A glutamate on an exposed helix, flanked by small and hydrophobic side chains, stood out at the site that this nanobody was modelled to cover. The target was an acyl carrier protein from Acidimicrobiia. All structures and binding outcomes here were computed rather than measured, and only experiments could confirm these computational predictions.

Target sequence: MKTLTNEAANAIVVEAICAVAPDTANELAGIGLDQDVFQALELDSMDHVNVITRIWEETGIEIAERDYGRLRTLDSLTTFLISAMGSGSERPKSV

Starting nanobody sequence: EVQLVESGGGLVQPGGSLRLSCTASGMSPGKTIMGWYRQAPGNQRELAATILKKSFPGYADSVKGRFTISRDKNTVYLQMNSLKPEDTAVYYCHLFQFLRGGGADEYWGQGTQVTVSS

The predicted pose of the binder on its target:
Amino acid sequence: MKTLTNEAANAIVVEAICAVAPDTANELAGIGLDQDVFQALELDSMDHVNVITRIWEETGIEIAERDYGRLRTLDSLTTFLISAMGSGSERPKSV
Amino acid sequence: EVQLVESGGGLVQPGGSLRLSCTASGMSPGKTIMGWYRQAPGNQRELAATILKKSFPGYADSVKGRFTISRDKNTVYLQMNSLKPEDTAVYYCHLFQFLRGGGADEYWGQGTQVTVSS
């Protein structure tokens, strides 16, 4: 089973946000993992789409539009990536 | 074939420093994440540090502030400062290779022993 760690998945998400909105990098470190990161950084819906597109470009992981609304925190994006990378080989959850 | 060549382990006193290096070769086209895992006797292998590109590191809580990961192309380094006996482990270079068309592969080095003892 391939395992993307929380730390690696978080690095992917942070890189994508910084690539889309480089002037937010210093603020990003202070944002809670369960806080809406797009609202906190004053990023609009186009920025959100651009972050998701960047993640796809870097990883090949596609996020369906139906999931955009629930993928607005560092924690939710990180968890999604870990699950998406693991589900290709085995169960995404053990329980 | 993908190869990971590690170096830099050894024996050091508590409070000392070591620097590990690892060079990857033979990768497919695509993005990679590199890092270091460690395994002490009787324990599971655990992440110590990981890095995407040059600027996006991640650290296990147990090493934050003491270890610094850095990367130049396909070579990754781990600077380990303020070493403690509990850092004693075999350290494995790790490569996570995203595949063109989806999915990923993982590769591991042979491991290098780090021993922190008086």

Residues are numbered sequentially along each chain, without an antibody numbering scheme. All edits were in the binder, and each candidate was built from, and compared with, the best design so far.

The first candidate combined K31Y in CDR1 with G103S in CDR3. Lys31 had rested against the target's Glu58, and Gly103 had grazed its Met85. The model indicated that the pair strengthened the interface, and both edits were kept. Tyr31 hydrogen-bonded to the target's Glu15 and lay against Glu58 and Thr59, while Ser103 made no lasting contact. A ring that both covers surface and offers a hydroxyl was the likelier contributor, although it was not tested alone.

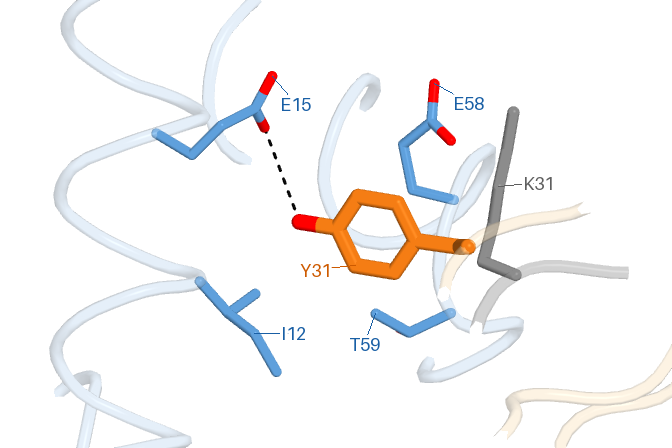
K31Y, with the old side chain in gray, the new one in orange and target residues Ile12, Glu15, Glu58 and Thr59 in blue. Each close-up shows one of several predicted models, with close polar atoms joined by dashes; the text follows the consensus of the predictions, so the two can differ.

L99Y and D105W changed CDR3 residues that had only brushed the target's Thr59 and Lys2, respectively. Once they were introduced, the predicted interaction persisted almost unaltered, and neither was kept. Neither ring settled on the target, which suggested that bulk at these peripheral positions had little to engage.

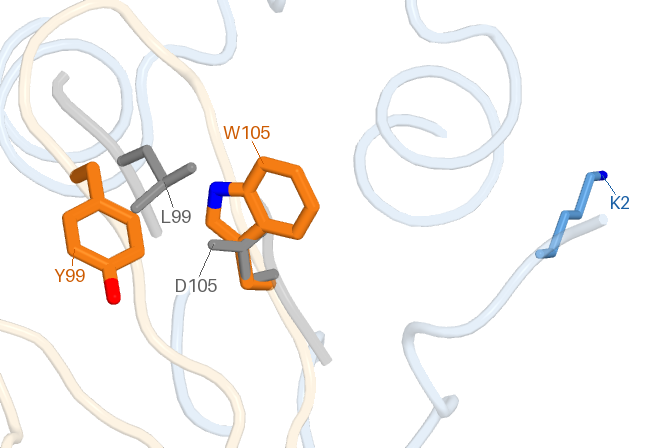
L99Y and D105W, with the target's Lys2.

F56V in CDR2 was paired with A104D in CDR3. Phe56 had covered the target's Val14, Glu15 and Cys18, while Ala104 had lightly touched its Lys2 and Met85. Following these edits, the complex showed severely impaired predicted binding, and they were discarded. No reliable binding arrangement emerged. Valine may have been too short to span the helix surface, though the added charge could also have mattered.

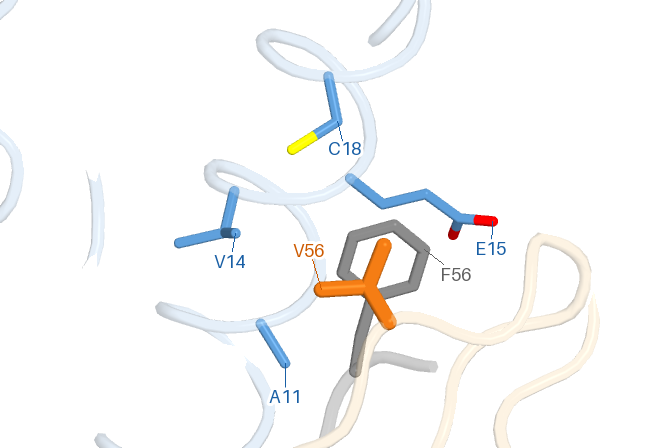
F56V, with target residues Ala11, Val14, Glu15 and Cys18.

K53G and Y59P both lay in CDR2. Lys53 had formed a salt bridge with the target's Glu15, despite the like charge of its Arg54 nearby, and Tyr59 had skimmed its Glu7. Engineered into the best design so far, the edits greatly loosened predicted binding and were dropped. Neither new residue held a contact, and the binder's Phe56 lost the target's Glu15 and Cys18. Removal of the salt bridge and distortion of the loop by glycine or proline were both plausible causes.

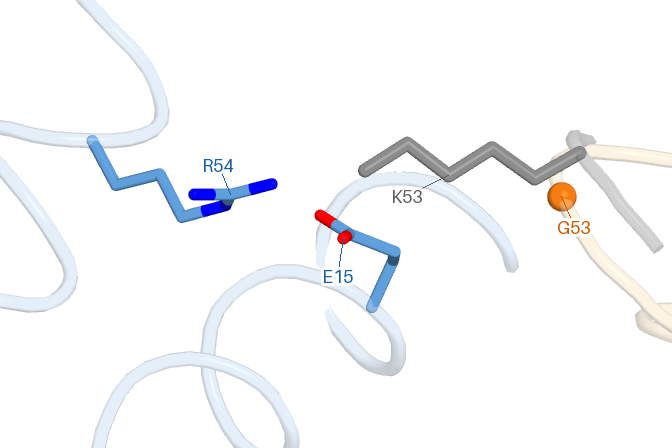
K53G, with the target's Glu15 and Arg54.

T50L, L52F and F56L altered the CDR2 residues along the target's first helix, where Thr50 had met Glu7 and Ala8, Leu52 had met Ala11, Ile12 and Glu15, and Phe56 had met Val14, Glu15 and Cys18. According to the model, the trio weakened the interface sharply, and it was set aside. The binder could not be placed with confidence. All three replacements were hydrophobic, so shape probably mattered more than hydrophobicity alone.

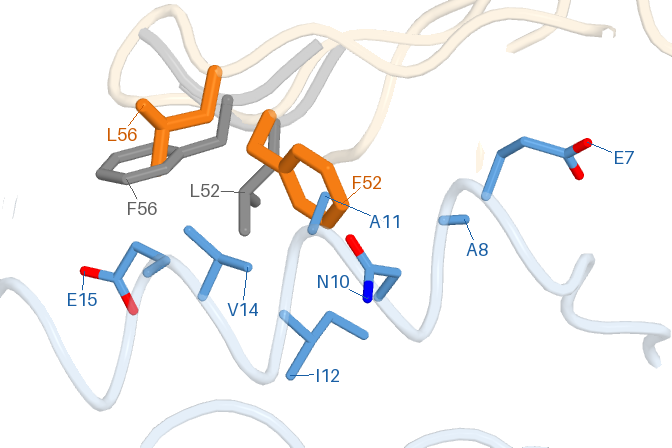
L52F and F56L laid onto the earlier design's pose, with target residues including Ala11, Ile12, Val14 and Glu15.

The next candidate carried Y31D, L99G and E106Q. Tyr31 had engaged the target's Glu15, Glu58 and Thr59, whereas Leu99 had only grazed its Thr59, and Glu106 its Lys2 and Thr3. With these in place, the computed interaction weakened greatly, and none was retained. The docking was uncertain. Aspartate would have put a negative charge near two target glutamates, a plausible penalty that could not be separated from the CDR3 edits.

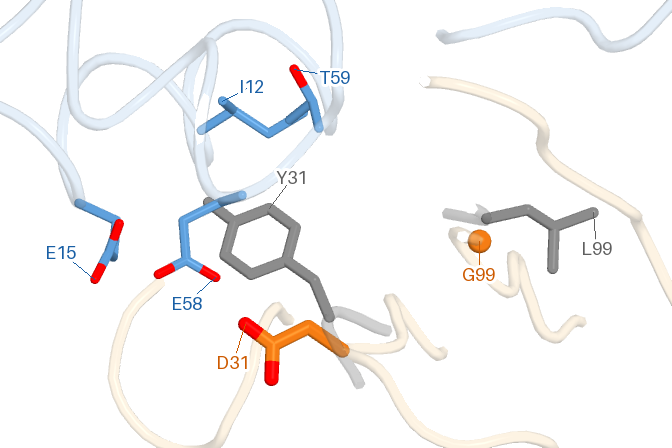
Y31D and L99G laid onto the earlier design's pose, with target residues Ile12, Glu15, Glu58 and Thr59.

Y31I replaced the same tyrosine and came with G58Y in CDR2, where the binder's Gly58 had just reached the target's Glu7. After these edits, predicted binding was heavily impaired, and the candidate was abandoned. Ile31 touched only the target's Glu58. Tyr58 lay against its Glu7, Asn10 and Ala11, with hydrogen bonds to Asn10 and the Ala11 backbone, but the binder's Leu47 and Thr50 lost the target's Thr5 and Glu7, respectively. The new contacts apparently did not offset those given up.

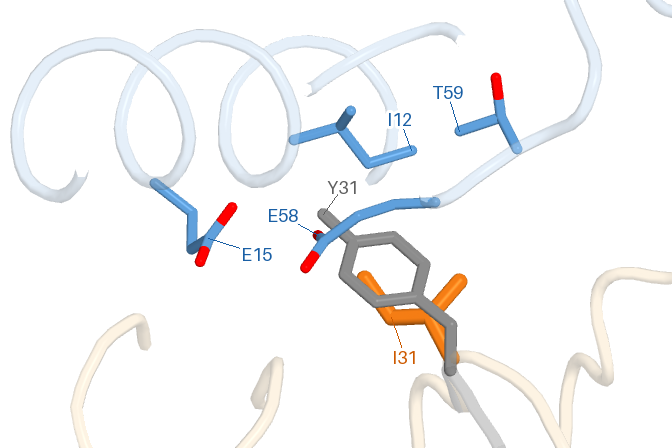
Y31I, with target residues Ile12, Glu15, Glu58 and Thr59.

G58R revisited the glycine beside the target's Glu7, together with F96Y and F98L in CDR3. Phe96 had rested on the target's Leu4 and Met85, and Phe98 on its Ile12, Thr59 and Met85. Built into the best design so far, the edits loosened modelled binding drastically and were not kept. No dependable pose resulted. This largely nonpolar patch may have suited neither an added hydroxyl nor a smaller side chain, and arginine may have crowded the helix.

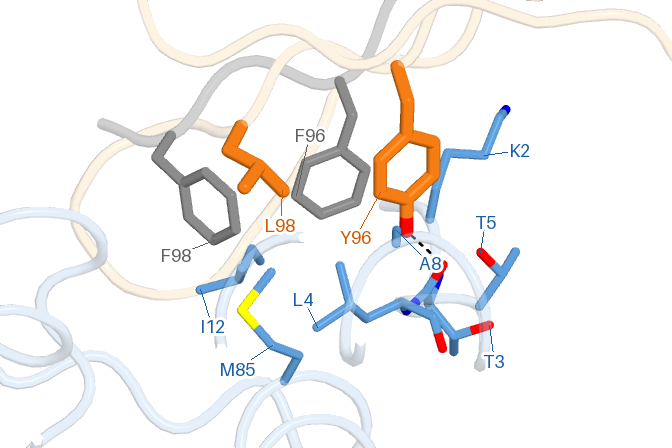
F96Y and F98L, with target residues including Leu4, Ala8, Ile12 and Met85.

I33Y in CDR1 was combined with F56P and F96L. Ile33 had sat on the target's Ala8 and Ile12, Phe56 on its Val14, Glu15 and Cys18, and Phe96 on its Leu4 and Met85. The model predicted a much weaker interface, and the edits were discarded. The binder's position was left unresolved. Losing two rings while adding one in a possibly tight space offered several explanations.

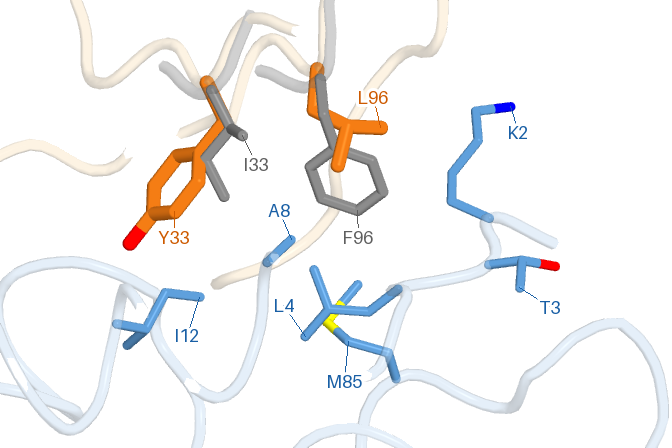
I33Y and F96L laid onto the earlier design's pose, with target residues including Leu4, Ala8, Ile12 and Met85.

I33Y was then paired with T50W, enlarging residues that had touched the target's Ala8 and Ile12, and its Glu7 and Ala8, respectively. Once both were introduced, the predicted interaction weakened markedly, and they were dropped. Tyr33 retained only Ala8, and Trp50 met Glu7 and Ala11. The binder's Leu47, Leu52 and Lys53 lost their packing against the target's Thr5, Ala11 and Glu15, respectively, as though the large rings had propped the surfaces apart.

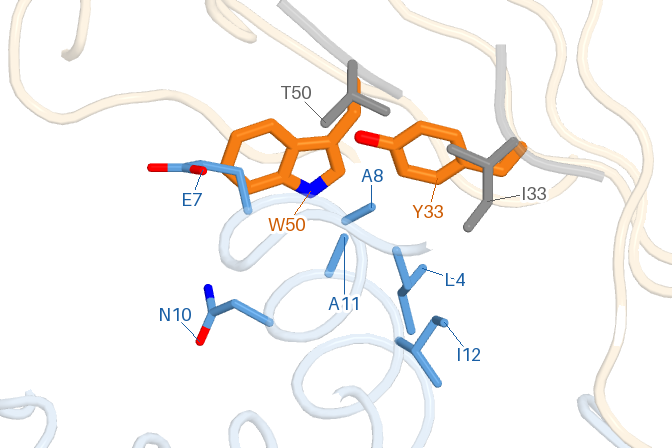
I33Y and T50W, with target residues including Glu7, Ala8, Ala11 and Ile12.

F56L and F98L exchanged the rings on the target's Val14, Glu15 and Cys18 and on its Ile12, Thr59 and Met85. Following the exchange, computed binding was severely impaired, and the candidate was set aside. No trustworthy arrangement was found. Since leucine is also hydrophobic, at least one position probably depended on the reach or flat face of phenylalanine.

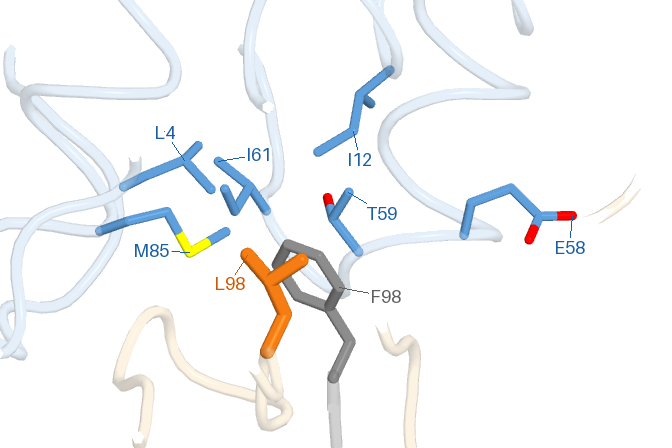
F98L, with target residues including Leu4, Ile12, Thr59 and Met85.

L52S came with A104W. Leu52 had lain against the target's Ala11, Ile12 and Glu15, and Ala104 had brushed its Lys2 and Met85. Placed in the best design so far, the edits roughly preserved predicted binding and were not adopted. Ser52 kept Ala11 and hydrogen-bonded to Glu15, while Trp104 rested on the target's Met85 and Gly88. These gains may have balanced the lost leucine packing and other shifts, including the binder's Tyr31 leaving the target's Thr59.

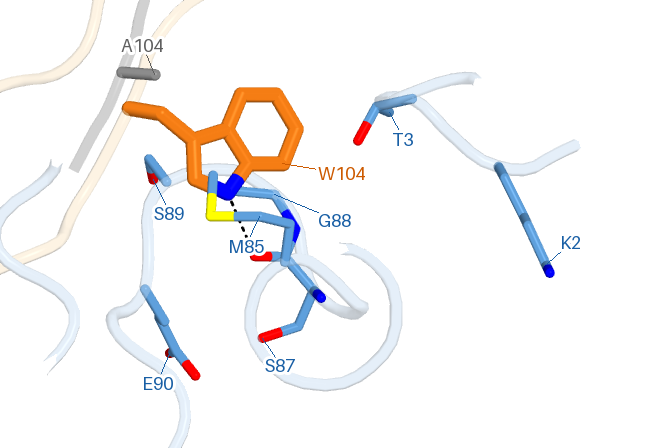
A104W, with target residues including Lys2, Met85 and Gly88.

Q97I and S103G, the latter restoring the original glycine, changed CDR3 residues that had no persistent target contact. The model indicated that they strengthened the interface, and both were carried forward. Ile97 stayed off the target, Gly103 just reached its Glu90, and the binder's Tyr31 gained packing against its Glu15. These small differences did not clearly explain the result, and an effect on loop shape was only a possibility.

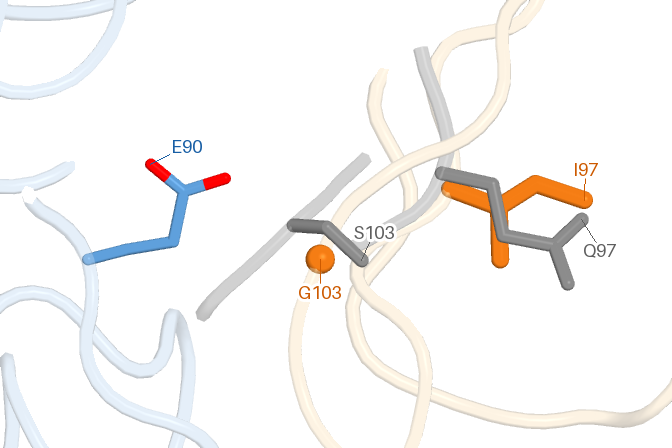
Q97I and S103G, with the target's Glu90.

K54E in CDR2 accompanied D105E and E106D in CDR3. Lys54 had made no stable contact, Asp105 had grazed the target's Lys2, and Glu106 had rested against that lysine. Once the three were introduced, the predicted interaction strengthened, and all were kept. Glu54 remained unengaged, and Glu105 and Asp106 met Lys2 much as their predecessors had. The binder's Ala104 now also leaned on Lys2, while Ile33 lost the target's Ile12 and Phe96 lost its Met85. The contacts gave no clear reason for the gain.

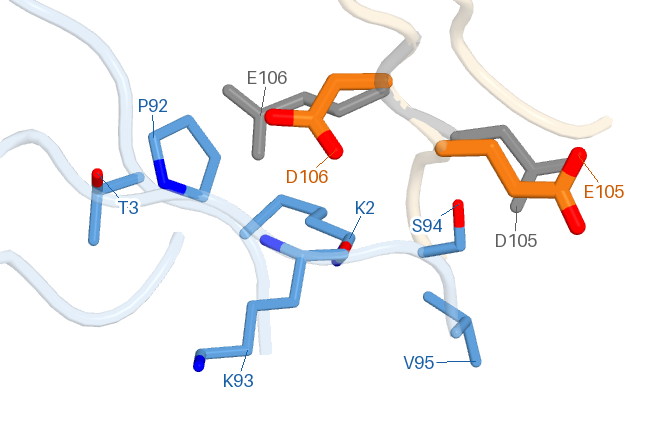
D105E and E106D, with target residues including Lys2 and Thr3.

Y31D was next combined with F96Y. Tyr31 had lain against the target's Glu15, Glu58 and Thr59, and Phe96 against its Lys2 and Leu4. Following these edits, the complex showed greatly impaired predicted binding, and neither was retained. The pose was unreliable. Charge repulsion at position 31 and a poorly accommodated hydroxyl at position 96 both remained possible, as in the earlier candidates carrying these edits.

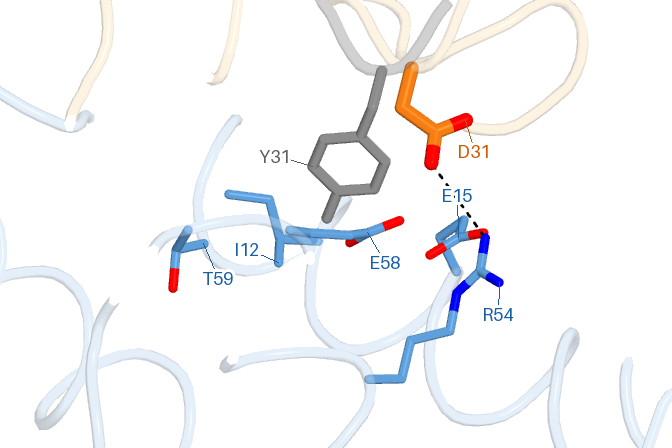
Y31D, with target residues Ile12, Glu15, Arg54, Glu58 and Thr59.

F98M and D106W replaced the ring on the target's Ile12, Thr59 and Met85 and the acid beside its Lys2. Engineered into the best design so far, they loosened modelled binding severely and were discarded. No convincing placement emerged. Flexible methionine may have filled the patch less well than a rigid ring, and tryptophan removed a charge complementary to the lysine.

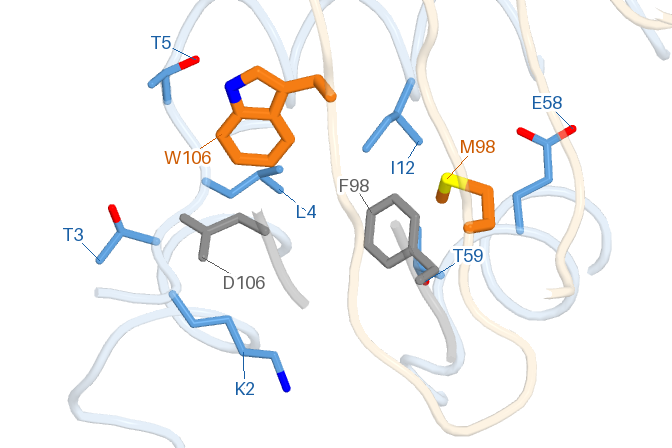
F98M and D106W, with target residues including Lys2, Ile12 and Thr59.

Y31L and K53N changed two partners of the target's Glu15: Tyr31, which had also touched its Glu58 and Thr59, and Lys53, which had supplied the salt bridge. In the model, the pair weakened the interface substantially, and it was dropped. Leu31 met the target's Ile12 and Glu58, while Asn53 held no contact. Withdrawing both partners from Glu15 was a likely cause, though their shares were unknown.

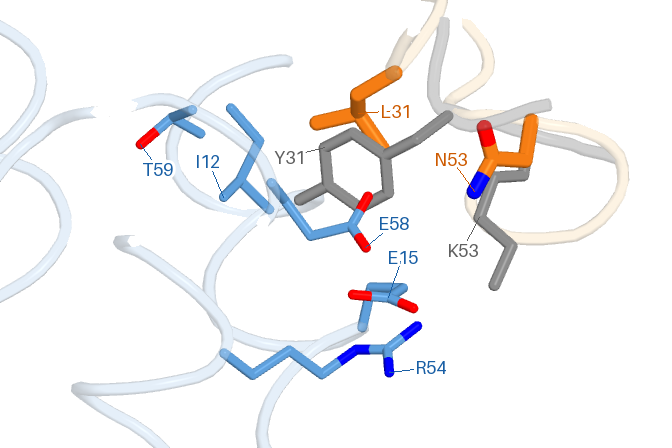
Y31L and K53N, with target residues Ile12, Glu15, Arg54, Glu58 and Thr59.

F56S, at the ring covering the target's Val14, Glu15 and Cys18, was paired with D106E beside its Lys2. With both introduced, the computed interaction weakened greatly, and they were not kept. The binder found no well-defined position. Because Glu106 had been tolerated in earlier designs, the small, polar serine was the stronger suspect.

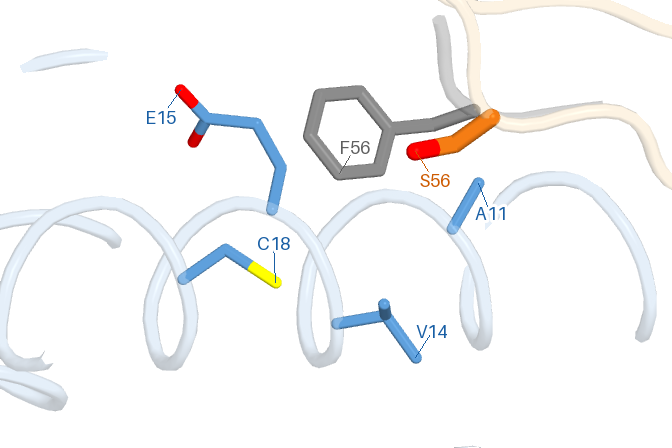
F56S laid onto the earlier design's pose, with target residues Ala11, Val14, Glu15 and Cys18.

F56Y, F96A and F98M altered three phenylalanines. On the target, Phe56 had covered Val14, Glu15 and Cys18, Phe96 had met Lys2 and Leu4, and Phe98 had met Ile12, Thr59 and Met85. After these edits, predicted binding was severely impaired, and the candidate was set aside. The arrangement was again uncertain. Loss of both CDR3 rings could have sufficed, so tyrosine at position 56 could not be judged separately.

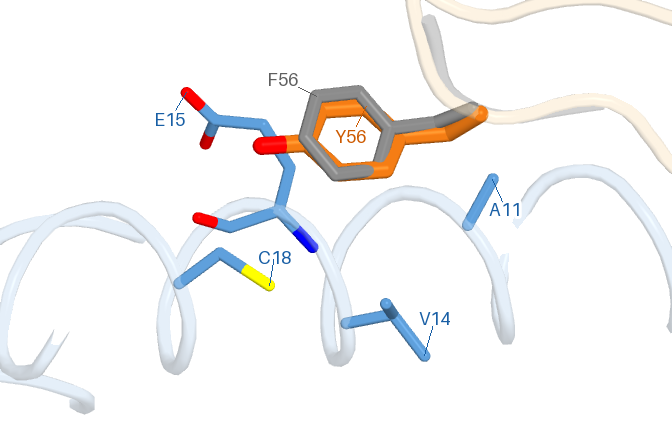
F56Y laid onto the earlier design's pose, with target residues Ala11, Val14, Glu15 and Cys18.

The best design overall carried K31Y, K54E, Q97I, D105E and E106D. It was predicted to bind far better than the starting nanobody, and its interface was modelled with confidence.

Final nanobody sequence: EVQLVESGGGLVQPGGSLRLSCTASGMSPGYTIMGWYRQAPGNQRELAATILKESFPGYADSVKGRFTISRDKNTVYLQMNSLKPEDTAVYYCHLFIFLRGGGAEDYWGQGTQVTVSS

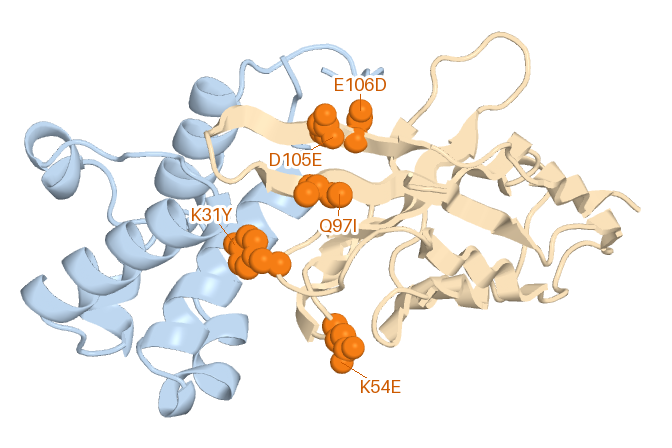
The final complex, with the target in pale blue, the binder in pale orange and side chains that differ from the start as orange spheres.

Taken together, the predictions favored a binder that surrounded the target's Glu15, with Tyr31 bridging to the target's Glu58 and Thr59 and Lys53 providing a salt bridge. They also favored three phenylalanines: Phe56 on the target's Val14, Glu15 and Cys18, Phe96 on its Lys2 and Leu4, and Phe98 on its Ile12, Thr59 and Met85. Every candidate that changed one of these rings fared far worse, although each carried more than one edit. Compact side chains suited binder positions 33 and 50, near the target's Ala8, and an acid at position 106 suited its Lys2. Position 52 accepted serine in place of leucine, at least alongside A104W.

The predictions argued against acidic or aliphatic residues at position 31, loss of the positive charge at position 53, large rings at positions 33 and 50, and replacement of the phenylalanines, even by other hydrophobic residues. Added bulk at positions 99 and 105 brought no computed benefit. The modelled preference was for closely fitted rings and complementary charges, with room for variation mainly at the edge of the site.